The target was a peptidase inhibitor of family I36 from Streptomyces alkaliterrae.

Target sequence: MRIRKLAAVGAALTATLVFAGPAQAGTATVYGCKSGEVCVYKNGNSGPSFSTYGDWAPTSSSKYVTGNVIFNNGKRYPGFDHIRWEGHMGSDKYKGCLHYEETTTGMTHGSSVYSGSAITFTKMIWGKECGATEYGMQRR

Starting binder sequence: MVKVKVNLTLKSSVSKDEKEVVLQDLRFFIRRYEENPTERNRFELISFIGFALFLFGGSSSMIEIQ

A model of the two together, with the target as the first chain:
């Protein structure tokens, strides 16, 4: 069924939609990372080499991913919007926690970790606010 | 009082739109560190600079004035 265009009604509805508020945190693709995802980057200018919307904890090392950056473009969702990650560089084990994308404070982008040496990531779990000793990148 | 200056020069091939997103984020991380100079906020600023240079290339320098 094809609906014909009604110009007068459309103009009024268009004016009403102009008052819609700005996009919420984590609603936009940023640096190639889709809204609600955490992303890993290993090749510059190509966008992420890996991303996940949900928890990621593979049981086989063949599924681990390697990269120099992990970036949280998560949406605000209390209790499930901070990403806790684990990884290693050779035998050296690392972990960290990253804050989500916030719009309530004027921020447009989430937190990231950059490492000059590539990290092999083994776990990424969504959870609550990062504790004072959990943020960034830490030896474990 | 902490005051931070970062000179971030991206490759000439980076688009105007991409550059503006990077500069908007840089200003945000600088402001957050200046307003609350915690080790967390410092780490996030330095990590963002590394991230931006990794993605887009170029150079940076950081000057901190107290």
């Amino acid at each position: 069924m094809r609906i014909r265009k009604l110009a007068a009604v459309g103009a009024a509805l268009t004016a009403t939609l102009v008052f819609a508020g700005p996009a919420q945190a984590g609603t936009a693709t940023v640096y190639g990372c889709k809204s609600g995802e955490v992303c890993v980057y290993k090749n510059g200018n190509s966008g992420p080499s890996f991303s996940t919307y949900g928890d990621w904890a593979p049981t086989s090392s063949s599924k681990y991913v390697t990269g120099n950056v992990i970036f949280n473009n998560g949406k605000r969702y209390p209790g499930f919007d901070h990403i806790r990650w684990e990884g290693h560089m050779g035998s050296d084990k690392y972990k960290g926690c990253l804050h989500y994308e916030e719009t309530t404070t004027g921020m447009t982008h989430g937190s990231s970790v950059y490492s000059g040496s590539a990290i092999t990531f083994t776990k990424m779990i969504w959870g609550k606010e990062c504790g004072a000793t959990e943020y960034g990148m830490q030896r474990r | 009082m902490v005051k931070v200056k970062v000179n971030l020069t991206l490759k000439s091939s980076v688009s105007k739109d991409e550059k503006e997103v990077v500069l908007q984020d840089l200003r945000f991380f600088i402001r957050r560190y200046e307003e609350n100079p915690t080790e967390r906020n410092r780490f996030e600023l330095i990590s963002f600079i590394g991230f931006a240079l990794f993605l887009f290339g170029g150079s940076s320098s950081m000057i901190e004035i107290q």

Every structure and binding effect described here was predicted by computation rather than measured.

The first mutant carried E44R, in the binder's second helix, where E44 formed a hydrogen bond with target S111. The predicted affinity fell far below that of the starting design. No reliable binding pose emerged, probably because arginine could not accept a hydrogen bond as glutamate did, and also reversed the charge.

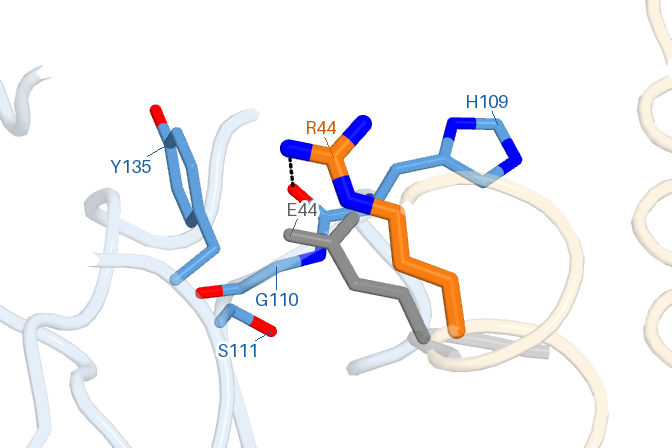
E44R is shown near target H109, G110, S111 and Y135, with the old side chain gray, the new one orange and target residues blue. Here and below, any dashes link polar atoms that lie close in one sampled model; some don't hold up in repeat predictions, and the text doesn't count them.

E39V replaced a glutamate of the same helix that only grazed target Y135. Within the binder, this change sharply decreased the predicted affinity for the target. The mutant could not be placed with confidence. So light a contact did not explain the loss, though valine's low helix propensity may have contributed.

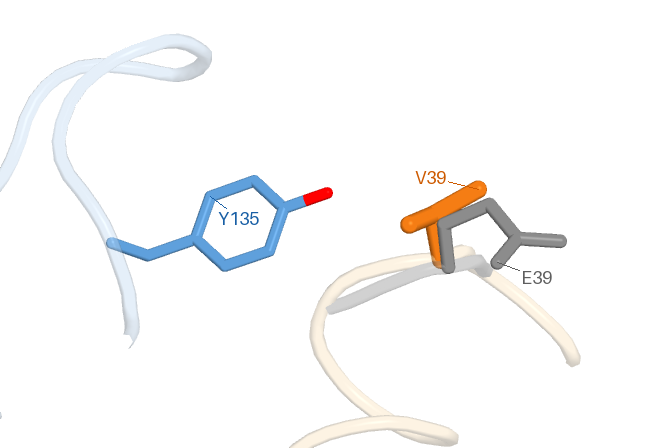
E39V is overlaid on the earlier pose beside target Y135.

F48Y/L55A altered two second-helix residues that rested against target Y31; L55 also touched target Y41 and shared a backbone hydrogen bond with target N45. This variant was predicted to bind much worse, and its position was uncertain. Either the added hydroxyl or the loss of leucine's nonpolar bulk could have disturbed the packing around Y31.

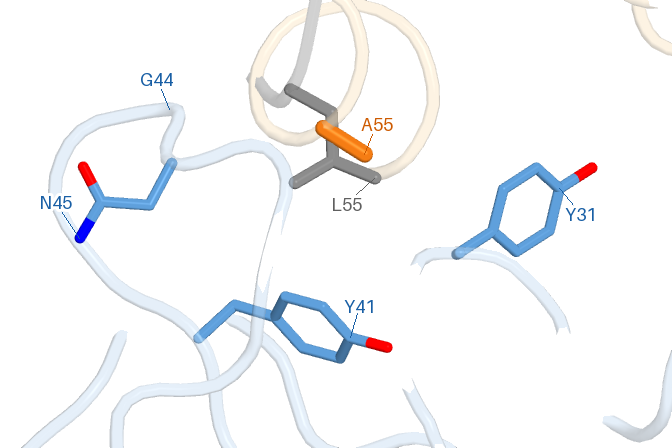
L55A is shown with target Y31, Y41, G44 and N45.

In V21N/R40W, the original first-helix valine lay against target Y31 and the second-helix arginine against target Y135. The modeled complex suggested far looser binding, with no dependable pose. A polar amide may have suited the tyrosine ring poorly, or tryptophan may have been a poor substitute for a flexible, charged chain; the two effects could not be separated.

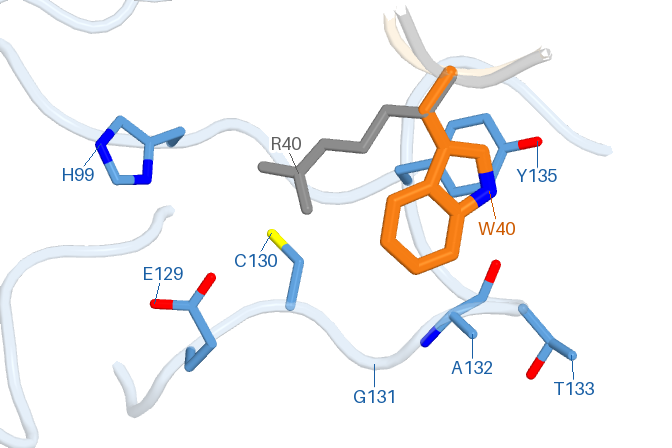
R40W is overlaid on the earlier pose near target H99, E129, C130 and Y135.

E44K returned to the glutamate that bonded to target S111. With this mutation, the predicted association deteriorated severely, and the binder found no settled position. Lysine, like arginine, was positively charged and could not accept a hydrogen bond, which strengthened the case for an acceptor here.

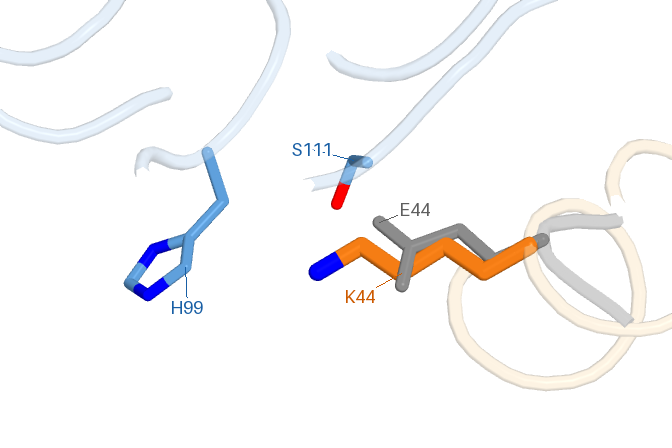
E44K is overlaid on the earlier pose with target H99 and S111.

F51W enlarged a second-helix ring nestled among target Y31, Y41, V69, F71 and S112. The computed affinity showed a steep decline from the starting design. No trustworthy pose remained, suggesting that this largely nonpolar pocket fitted phenylalanine too closely to admit an indole.

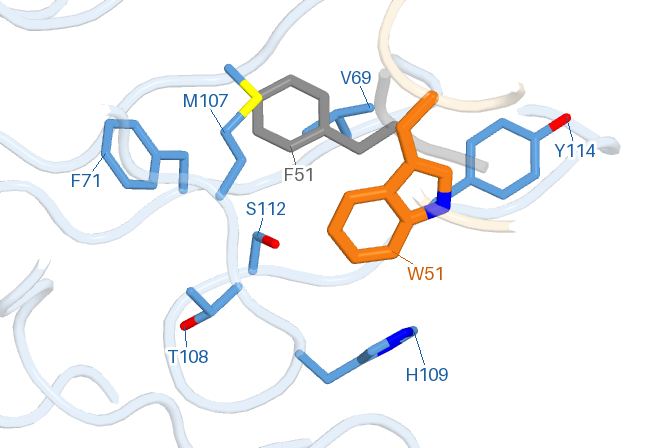
F51W is shown among target V69, F71, M107, S112 and Y114.

R40E/F54K changed the arginine beside target Y135 and a second-helix phenylalanine that touched target Y41, K42, N43, N68, V69 and Y114. Together, the mutations greatly decreased the binder's predicted affinity and left its placement unresolved. Exchanging a well-packed ring for a charge was a plausible cause, but so was the charge reversal at position 40.

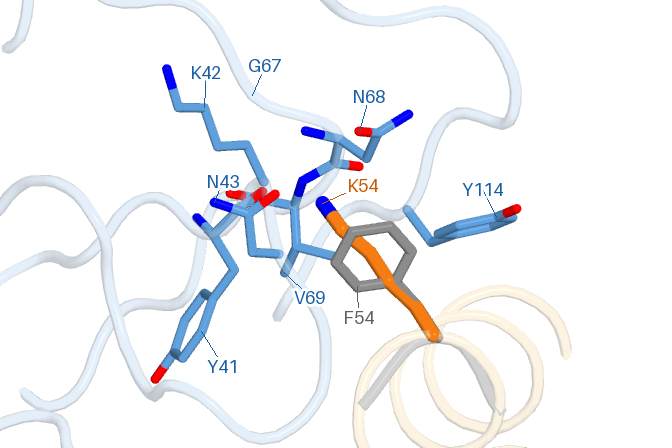
F54K is overlaid on the earlier pose among target Y41, K42, N43, N68, V69 and Y114.

R40M/F54W gave those two positions uncharged, hydrophobic side chains. The variant was expected to bind worse, though the drop was less severe than in the earlier mutants. It too lacked a reliable pose. Tryptophan may have preserved some aromatic packing, but neither mutation was tested alone.

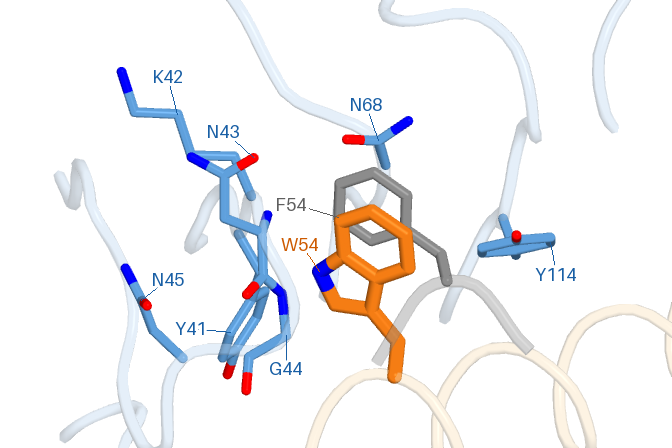
F54W is shown with target Y41, K42, N43, N68 and Y114.

E44L/F48L put leucine in place of both the glutamate bonded to target S111 and the ring against target Y31. Modeling indicated much looser binding, without a well-defined complex. Leucine offered neither a hydrogen-bonding side chain nor an aromatic face, and either loss might have mattered.

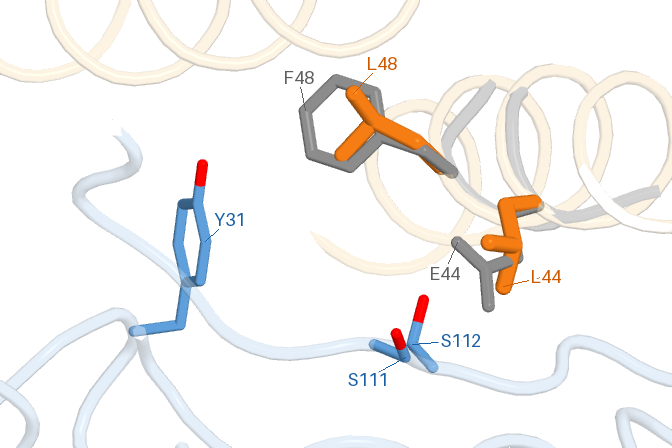
E44L/F48L is overlaid on the earlier pose near target Y31, S111 and S112.

S47I/G50M enlarged two small residues of the second helix: S47 brushed target S112, V113 and Y114, while G50 lay just within reach of Y114. The predicted association deteriorated greatly, and no convincing pose was found. One or both of these bulky side chains may have held the helix away from the target strand.

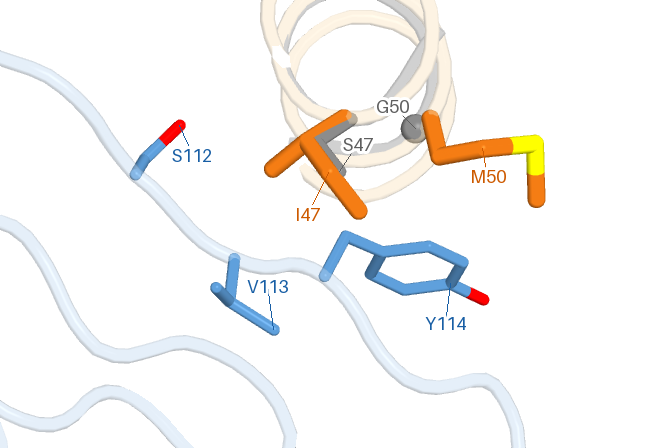
S47I/G50M is overlaid on the earlier pose alongside target S112, V113 and Y114.

F43N/G50K replaced a second-helix ring that lay on target V113 and G136, along with the glycine near target Y114. The computed affinity again dropped far below that of the starting design, which remained the best design so far. The pose was uncertain. Lost nonpolar contact at position 43, or a long charged chain at position 50, could have been responsible.

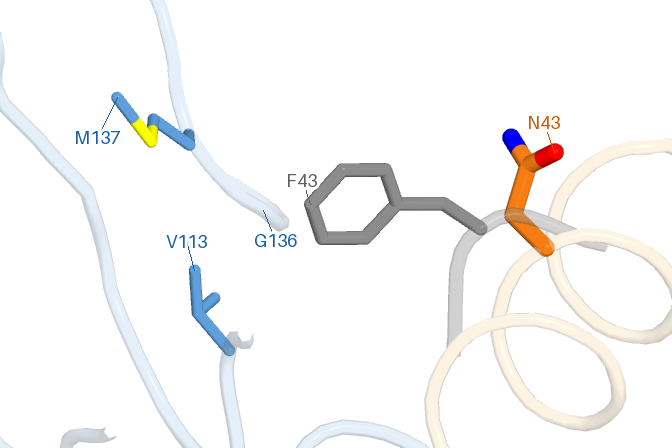
F43N is shown with target V113, G136 and M137.

L23Q/F29K changed two first-helix residues, of which L23 had no lasting contact with the target and F29 only skimmed target G110. Within the binder, this pair greatly increased the predicted affinity, and both mutations were carried forward. Q23 still made no regular contact, and K29 lightly touched target H109 and G110. The pose shifted, however, and other binder residues gained interactions: D25 bonded to the backbone of target H109, R40 formed a salt bridge with target E129, and E44 bonded to target Y135. Replacing two hydrophobic residues with polar ones may have let the binder settle more favorably, though neither mutation could be credited alone.

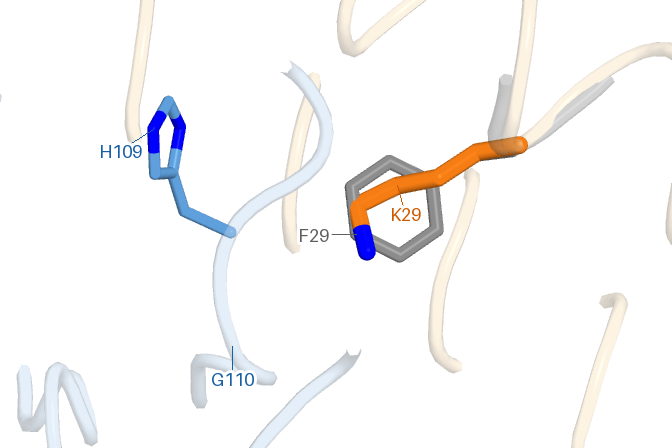
F29K is shown beside target H109 and G110.

G50N, made on this new background, replaced the glycine that had only fleeting contact with target Y114. The variant was predicted to bind better and became the best design so far. N50 now lay against Y114, and binder K29 gained hydrogen bonds to target T108 and the backbone of target H109. A compact amide probably filled the space beside the tyrosine. The longer methionine and lysine had been tried only with other mutations and on the earlier background, so any size limit remained uncertain.

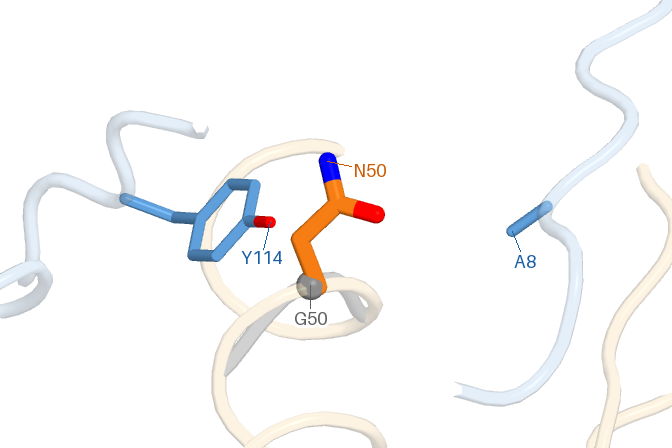
G50N is shown near target A8 and Y114, with the old binder overlaid on the new pose.

D17E/E44P combined a mutation at a first-helix position without steady target contact and another at the glutamate that now bonded to and lay against target S111 and Y135. The model suggested far looser binding than in the best design so far, and the pair was discarded. No credible pose survived. Proline was the likelier cause, since it removed the carboxylate and tends to break helices, but D17E was not tested separately.

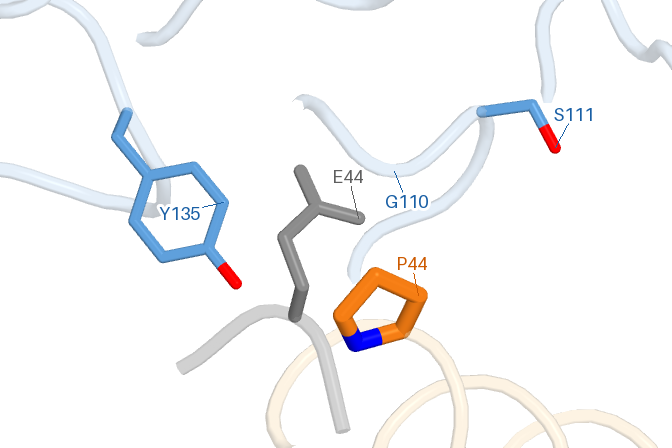
E44P is shown with target G110, S111 and Y135.

E18R reversed the charge of a first-helix residue that made no persistent contact with the target. With this mutation, the predicted association deteriorated sharply, and it was not kept. R18 also stayed clear of regular contact, yet binder D25 and K29 lost their hydrogen bonds to target T108, and D25 lost its bond to the backbone of target H109. The effect appeared indirect, and the contacts did not reveal its origin.

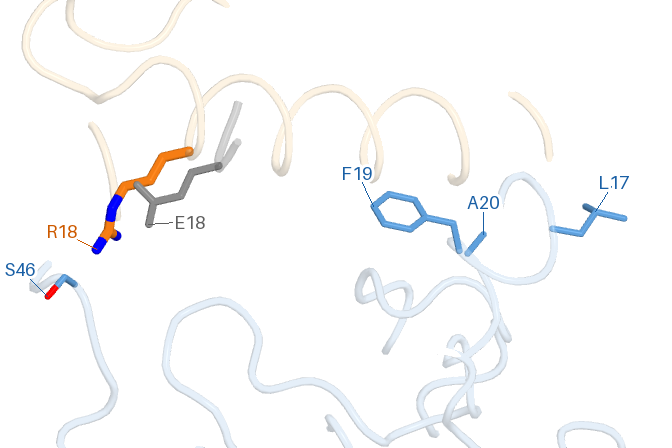
E18R is shown with target L17, F19, A20 and S46.

V22I added a methylene group to a first-helix valine that rested on target Y31. The computed affinity showed a large decline from the best design so far, and the valine was retained. I22 still touched Y31, but the pose shifted and binder K29 lost its hydrogen bonds to target T108 and the H109 backbone. The extra bulk may have nudged the helix out of alignment with that loop.

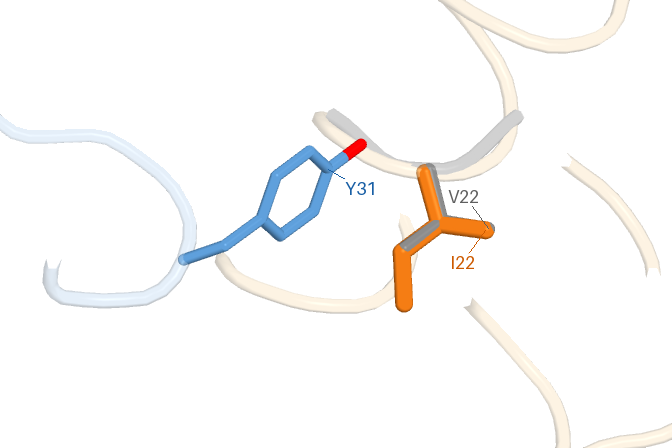
V22I is shown against target Y31.

The best design overall was L23Q/F29K/G50N, which had a confidently modeled interface and was predicted to bind far better than the starting design.

Final binder sequence: MVKVKVNLTLKSSVSKDEKEVVQQDLRFKIRRYEENPTERNRFELISFINFALFLFGGSSSMIEIQ

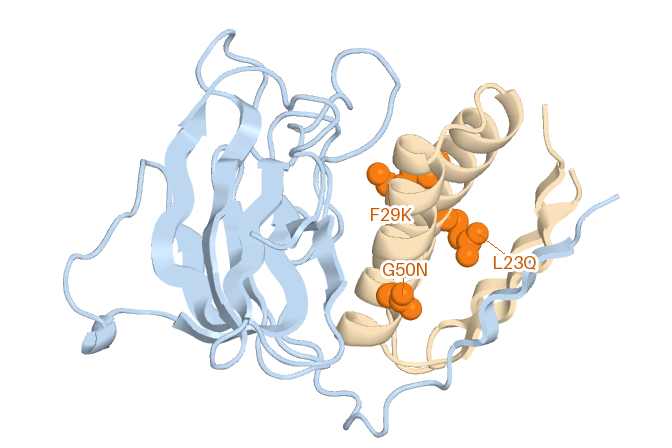
The final complex is shown with the target pale blue, the binder pale orange and the side chains of L23Q/F29K/G50N as orange spheres.

The predictions favored a closely fitted nonpolar core. Binder F51 and F54 occupied the surface around target Y41 and V69, while binder V21, V22, F48, L55 and F56 gathered around target Y31. Binder F28 rested on target M107 and T108, and binder F43 on target V113, Y135 and G136. Larger side chains were disfavored at positions 22 and 51; the evidence for keeping V21, F43, F48, F54 and L55 came only from paired mutations, and F28 and F56 were never varied.

Around that core, the predictions favored specific polar partners: glutamate at binder position 44 for target S111 and Y135, arginine at 40 for target E129, aspartate at 25 and lysine at 29 for the target's T108–H109 loop, and a compact asparagine at 50 against target Y114. Glutamine at 23 was favored in combination with K29. The changes to avoid, on these predictions, were a positive charge at 44, arginine at 18, valine at 39 and possibly a bulky side chain at 47. Positions with little direct contact could not be assumed free to vary, since they figured in the largest predicted gain and in some of the steep losses.